Side-chain edits to a minibinder for a corrinoid adenosyltransferase

The site on this corrinoid adenosyltransferase, from an unclassified member of the Flavobacteriales, poses a problem of mixed chemistry. Its helices present arginines close to acidic side chains, while the adjoining loops offer aromatic rings and other nonpolar groups. A 78-residue minibinder has to accommodate both kinds of surface. All structures here are models, and each edit's effect on binding comes from computation rather than measurement.

Target sequence: MKIYTKTGDLGKTSIIGKKNIDKHSIRIEAYGTIDELNSYLGLLASCPYTSFQPQKQQILSIQSLLFQIGASLASENNKIPFQSNDIDKIEGFIDQMELSLDSLTSFILPGGDSWSSYAQISRSICRRAERRITELNSTQKIDPNLLKFINRLSDYLFVLARYINKINGVNEVKWNP

Starting binder sequence: SRRRRRRRAEEVFRRLRALAERFGDIDLKIAVKFIDGQDFDNPEDIAKIERVLEPLIAQLPNREAAELARELLEILRQ

Modelled complex:
């Protein structure tokens, strides 16, 4: 199967064709960003720290759900078999890690342990995915649970980055504005 | 008046805090906690609020939150 299409022929459709291409581009950006995020989660799952084993399992379960989300977006099928307990699970993962973390009253600079930095990179990609899905939702109704899940996932990755530094004894650098 | 400006800023900030609690974005929550400790009549505190909100507006996925944050900045700059 060829990896390219001859969509140039379809571009003869005036304003209507352009609108269809614009919607398709937004959906491709959303799907592509989800795919990119899932690849970086694969990197995170390879973290060799023994103490990271519970988080590795959490990440693998998140990757499975992101694969379904990506497939749904790519097929223009907005039906994801998304359960409300999927969000409850990720909120539980956040809460457990936060038991080891201090409350924040200021921003922190990303960095420290390399795996903490990978989690922060993944977070920035997750926030971009959220922006793309929000944009898509403005023209097509997206399952609200997808938006909620992606929002929580970005929080999970932030907390994970802090947690990795904590369990490795790496001090956070606070940003003073 | 200065009192009217402060009251307008506090109303917009209250709405922004409500969004932070409802939809939960960690950056927004941290920003709200920081701003809650600032004096809206103190020029140095206003400058700190500006430094927090400007990059946040650019990156916030929630458009309503970004617009409220922008509105807050506009009021404080008056």
């Amino acid at each position: 199967m060829k990896i390219y299409t001859k969509t140039g022929d379809l571009g003869k459709t005036s304003i209507i064709g352009k609108k269809n291409i614009d919607k398709h581009s937004i959906r491709i950006e959303a799907y592509g960003t989800i795919d990119e995020l899932n690849s970086y989660l694969g990197l995170l799952a390879s973290c060799p720290y023994t103490s990271f084993q519970p988080q590795k399992q959490q990440i693998l379960s998140i990757q499975s759900l992101l694969f379904q989300i990506g497939a749904s977006l790519a097929s223009e099928n907005n039906k994801i078999p998304f359960q409300s307990n999927d969000i409850d699970k990720i909120e539980g993962f956040i809460d457990q890690m936060e038991l080891s973390l201090d409350s924040l009253t200021s921003f922190i600079l990303p960095g420290g342990d390399s795996w903490s930095s990978y989690a922060q990179i993944s977070r920035s990609i997750c926030r971009r995915a959220e922006r793309r899905i929000t944009e898509l939702n403005s023209t097509q109704k997206i399952d609200p649970n997808l938006l909620k899940f992606i929002n929580r996932l970005s929080d999970y990755l932030f907390v994970l980055a802090r947690y990795i530094n904590k369990i490795n004894g790496v001090n956070e650098v606070k940003w003073n504005p | 008046s200065r009192r009217r400006r402060r009251r307008r800023a506090e109303e917009v900030f209250r709405r922004l805090r409500a969004l932070a609690e409802r939809f939960g974005d960690i950056d927004l929550k941290i920003a709200v906690k920081f701003i809650d400790g600032q004096d809206f009549d103190n020029p140095e505190d206003i400058a700190k609020i500006e430094r927090v909100l400007e990059p946040l507006i650019a990156q916030l996925p929630n458009r309503e939150a970004a617009e409220l944050a922008r509105e807050l900045l506009e009021i404080l700059r008056q």

Each candidate carries one edit to the binder and is compared with the best design so far, which at first is the starting sequence.

(1) R51Y is predicted to diminish binding severely. In the binder's third helix, R51 lies against target P177 and donates a hydrogen bond to its backbone. Tyrosine is uncharged and more rigid, and may be unable to reproduce that arrangement. The candidate cannot be placed reliably on the target, so this explanation is tentative. R51 stays.

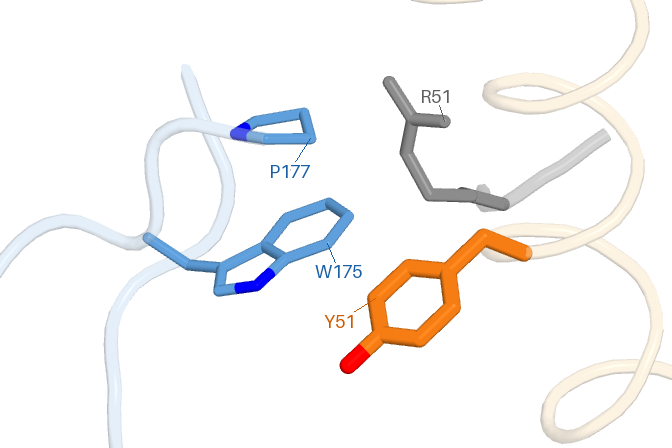
Binder edit R51Y near target W175 and P177, with the old side chain in gray, the new one in orange and target residues in blue. These views use one predicted model apiece and draw its polar contacts as dashes; the text counts only contacts that most of the models share.

(2) I26V ranks about level with the best design so far. Both residues, in the binder's second helix, rest against target D155 and F158 and form a backbone hydrogen bond to D155. Valine keeps the branched, nonpolar character, so isoleucine's extra carbon seems dispensable. The edit is not adopted.

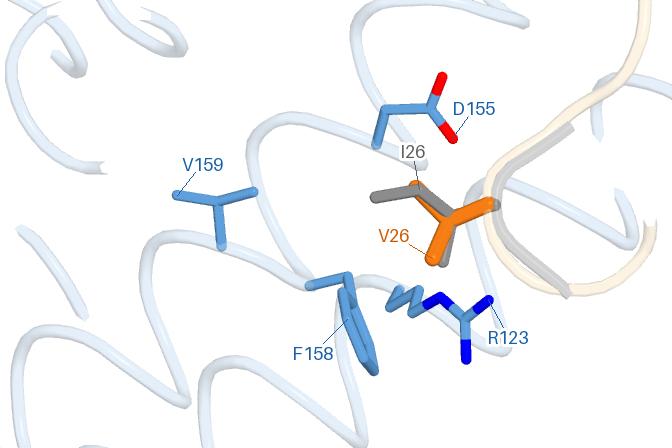
Binder edit I26V with target R123, D155, F158 and V159.

(3) Q59L is predicted to be harmless but brings no gain. This position in the binder's third helix makes a backbone hydrogen bond to target R131 with either residue. An interaction through the main chain need not depend on the side chain, which probably explains the tolerance in this design. Q59 is retained.

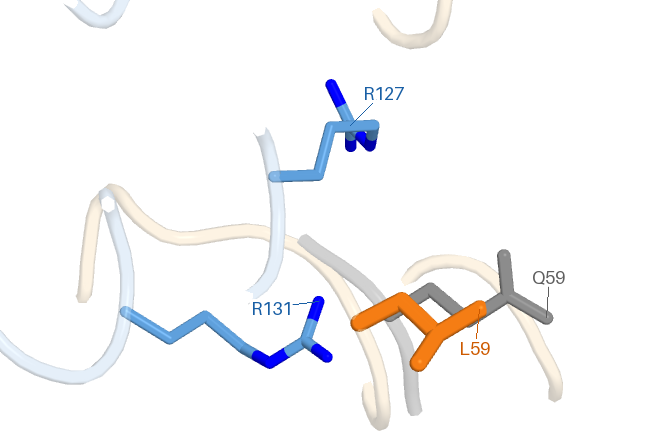
Binder edit Q59L with target R127 and R131.

(4) D27F scores below the best design so far. D27, in the binder's second helix, forms salt bridges with target R123 and R127 and contacts F107. Phenylalanine removes the charge and offers no polar group in its place, which may suit this arginine-rich spot poorly. No dependable bound arrangement emerges, leaving its contacts unknown. The edit is dropped.

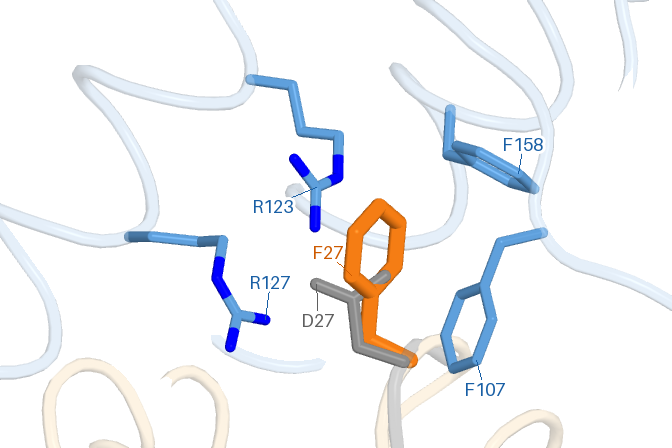
Binder edit D27F with target F107, R123, R127 and F158.

(5) P55H is predicted to boost binding greatly. Proline at this point in the binder's third helix has no consistent contact with the target, whereas histidine lies against target F107 and W175. Its flat ring plausibly complements these aromatic groups, and removing a proline may also regularize the helix. Elsewhere, binder F34 gains contact with target S106, binder V52 loses target F107, and the backbone hydrogen bond of binder Q59 moves from target R131 to R127. This candidate becomes the best design so far.

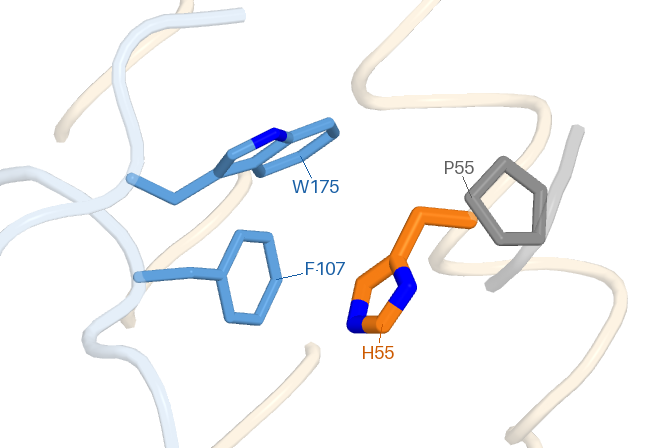
Binder edit P55H with target F107 and W175.

(6) K33R leaves the ranking essentially unchanged. In the binder's second helix, lysine only grazes target S103 and L104, while arginine settles against T105. Binder F23 also gains a backbone hydrogen bond to target R152, and binder D25 comes near the like-charged target D155. Both side chains are long, flexible and positive, which may make them interchangeable here. K33 stays.

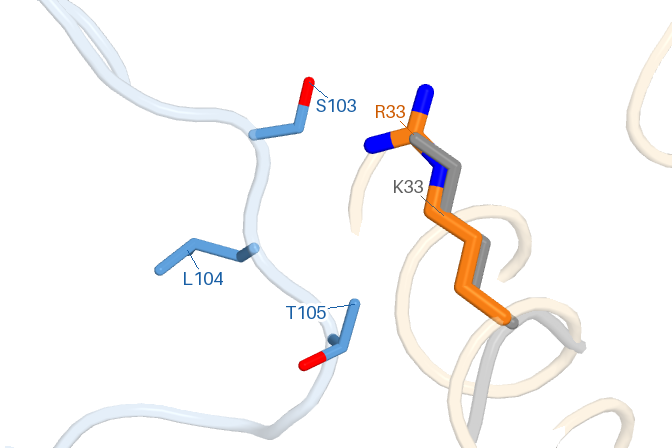
Binder edit K33R with target S103, L104 and T105.

(7) F23M is computed to be neutral. F23, in the binder's first helix, has no persistent target contact in this design, and methionine merely brushes target N151 and R152. Exchanging one large nonpolar side chain for another seems to matter little where neither is well engaged. F23 is kept.

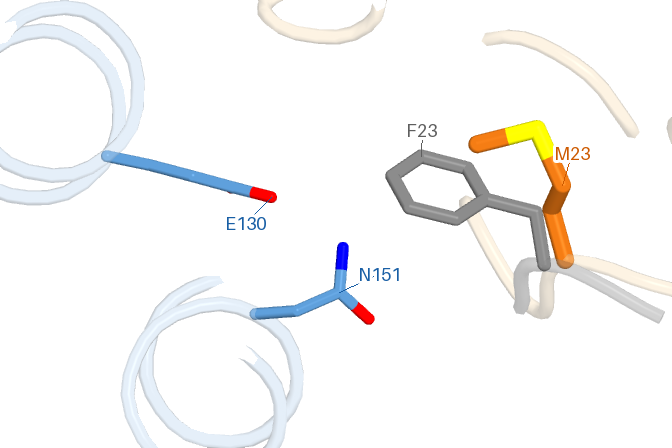
Binder edit F23M with target E130 and N151.

(8) L60M ranks better than the best design so far. Leucine and methionine alike make only glancing contact with target R127 from this binder loop, so the position's own contacts do not explain the gain. Elsewhere, binder F23 comes to rest against target N151, and binder D25 hydrogen-bonds to N151 while approaching the like-charged E130. Binder Q59 loses its backbone hydrogen bond to target R127. The more flexible methionine may let the binder seat itself a little differently. M60 is carried forward alongside H55.

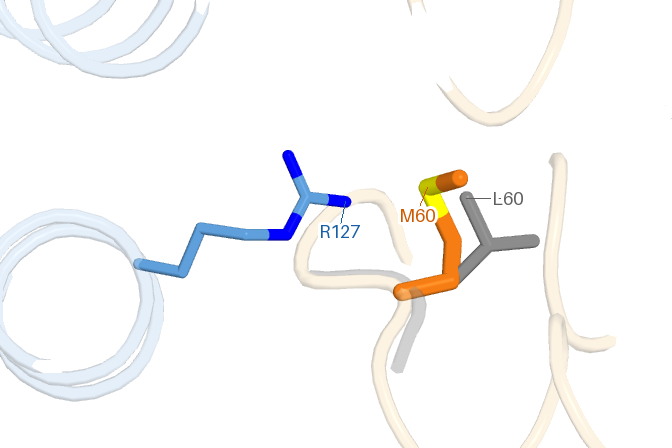
Binder edit L60M with target R127.

(9) D25V scores about the same as the best design so far. In the loop before the binder's second helix, D25 forms a salt bridge with target R127 and a hydrogen bond with N151, but sits near the acidic E130. Valine makes no lasting target contact. Also lost are the contacts of binder F23 with target N151 and binder P61 with target R127, and the backbone hydrogen bond from binder I26 to target D155. Relief from charge repulsion may offset these losses. D25 remains.

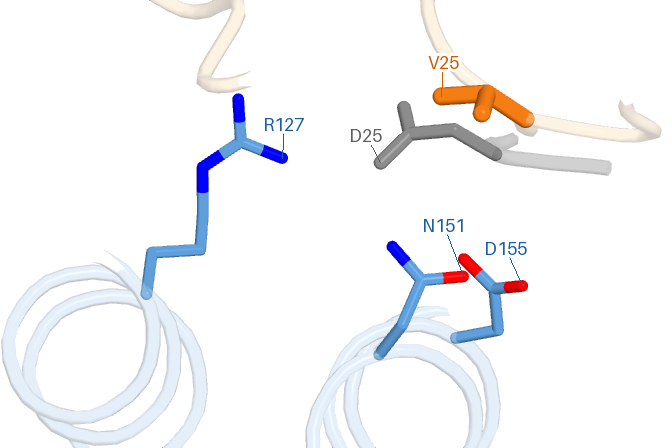
Binder edit D25V with target R127, N151 and D155.

(10) H55P is computed to be strongly unfavorable. The returning proline gives up histidine's contacts with target F107 and W175. Binder V52 and L56 now reach F107, and binder Q59 hydrogen-bonds to target R131, but binder D27 loses F107, and binder F23 and D25 both lose target N151. The reversal supports the value of histidine over proline even with M60 present. H55 is retained.

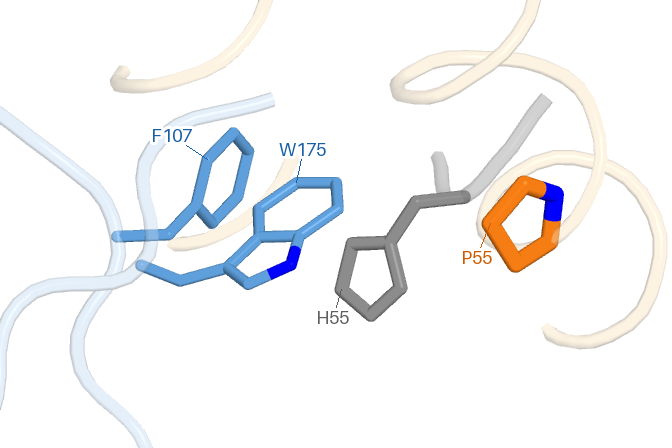
Binder edit H55P with target F107 and W175.

(11) D27Y is predicted to be helpful. Tyrosine gives up aspartate's salt bridges with target R123 and R127 and instead lies against F107, R123 and F158. Binder F23 also gains a backbone hydrogen bond to target R152. A ring can plausibly pair with both the phenylalanines and the flat, charged end of an arginine, so a negative charge appears not to be essential. Phenylalanine's poorer result could reflect its missing hydroxyl or the absence of H55 and M60 at that stage, and the comparison cannot separate these. The Y27 candidate is now the best design so far.

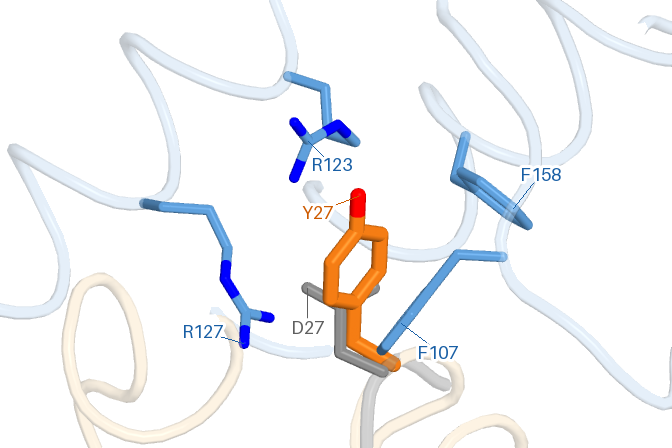
Binder edit D27Y with target F107, R123, R127 and F158.

(12) V52T has no appreciable predicted effect. Valine, in the binder's third helix, contacts target P177, while threonine only skims F107, W175 and P177. The two are similar in size and branching, and the added hydroxyl appears to be tolerated. V52 stays.

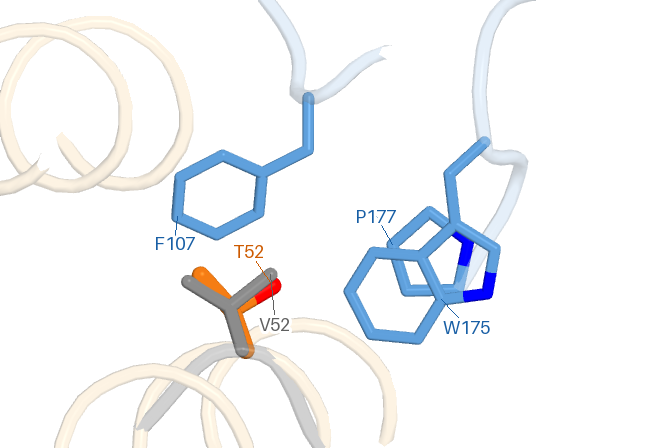
Binder edit V52T with target F107, W175 and P177.

(13) Y27E scores above the best design so far. Glutamate loses tyrosine's contact with target F107 but restores the salt bridges with R123 and R127, and it lies against R127 and F158. Binder Q59 also gains close contact with target R127. Being one methylene longer than aspartate, glutamate may combine the acid's charge pairing with some of tyrosine's reach toward F158. E27 is carried forward with H55 and M60.

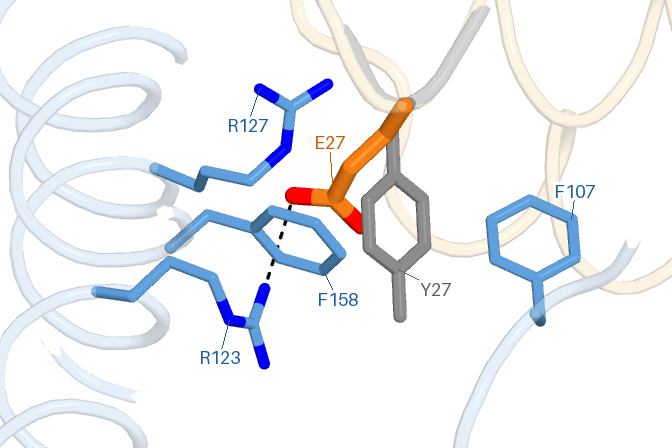
Binder edit Y27E with target F107, R123, R127 and F158.

(14) P61V ranks far worse. From the loop after the binder's third helix, proline contacts target R127, E130 and R131, whereas valine loses R127. Nearby, binder Q59 loses its side-chain hydrogen bond and close contact with R127, and its backbone hydrogen bond shifts from R131 to R127. Proline's constrained backbone probably holds this stretch in a shape that fits the target helix. The edit is discarded.

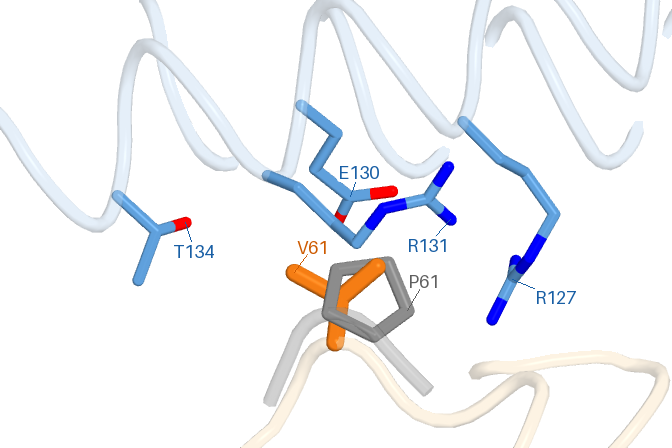
Binder edit P61V with target R127, E130, R131 and T134.

(15) D25E is predicted to be very harmful. Glutamate keeps the salt bridge with target R127 and moves clear of E130, but loses the hydrogen bond to N151 and remains near the like-charged D155. Binder E27 no longer lies against target R127, binder A31 loses target F107, and binder Q59 bonds to R127 through its backbone instead of its side chain. Valine also lost N151 in an earlier design without penalty, so that loss alone is an unlikely cause. The longer acid may instead disturb the arrangement around R127 while still incurring repulsion. D25 is kept.

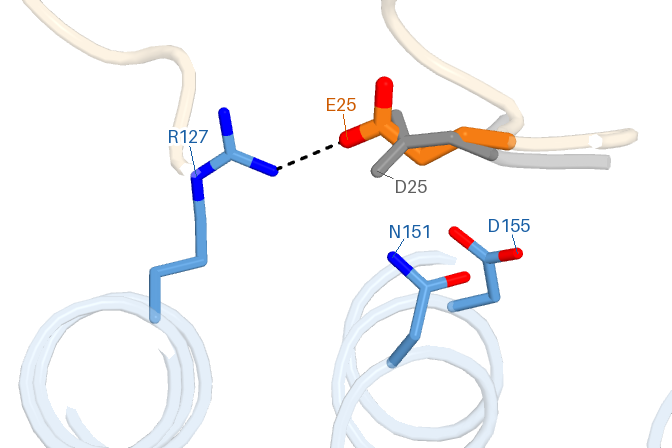
Binder edit D25E with target R127, N151 and D155.

(16) K33H scores far below the best design so far. Lysine by now rests against target T105, while histidine makes only marginal contact with L104 and T105. Binder F23 and D25 lose target N151, and D25 moves away from E130. Binder V52 gains target F107, and binder Q59 gains a backbone hydrogen bond to target R127. Since arginine was tolerated, histidine may lack the length or dependable positive charge that suits this position. The edit is not adopted.

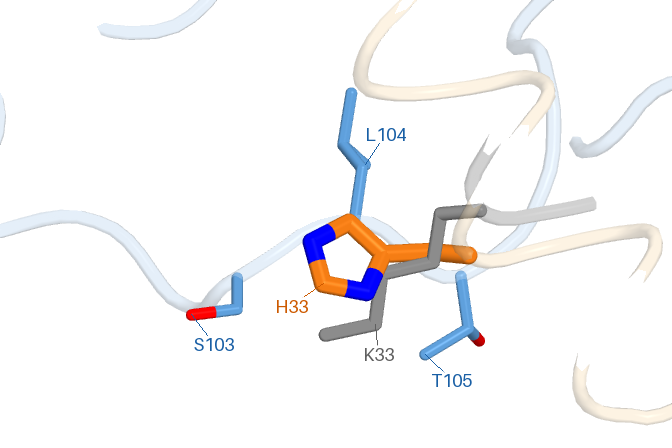
Binder edit K33H with target S103, L104 and T105.

The best design overall is candidate 13, which differs from the start by D27E, P55H and L60M. It ranks far better than the starting binder, and its interface is predicted with confidence.

Final binder sequence: SRRRRRRRAEEVFRRLRALAERFGDIELKIAVKFIDGQDFDNPEDIAKIERVLEHLIAQMPNREAAELARELLEILRQ

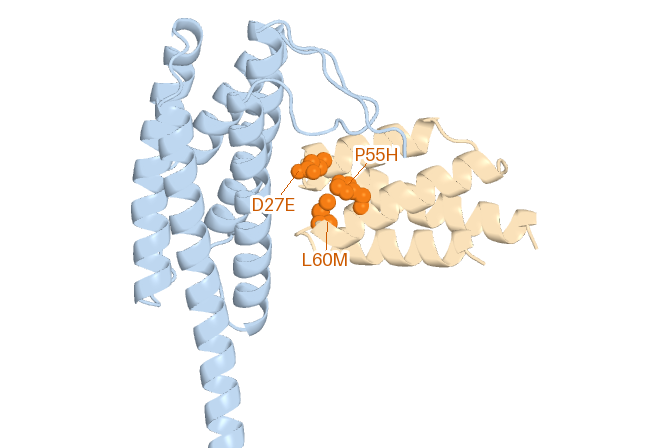
The final complex, with the target in pale blue, the binder in pale orange and side chains that differ from the start as orange spheres.

For this target, the predictions favor a binder that engages both the helical arginines and the aromatic loops. At binder position 27, glutamate is preferred for pairing with target R123 and R127 while reaching F158, with tyrosine next. They also favor histidine at binder position 55 against target F107 and W175, arginine at 51 against target P177, proline at 61 against target R127, E130 and R131, and a long basic side chain at 33 beside target T105. Methionine is preferred to leucine at 60, apparently for indirect reasons. Nonpolar binder residues I26, I30, A31 and F34 complete the modelled interface, although only I26 is varied here.

The predictions tolerate methionine at binder position 23, valine at 25 or 26, threonine at 52 and leucine at 59, each in the design where it is tried. They argue against proline at 55, tyrosine at 51, valine at 61, histidine at 33, glutamate at 25 and, at least in the starting design, phenylalanine at 27.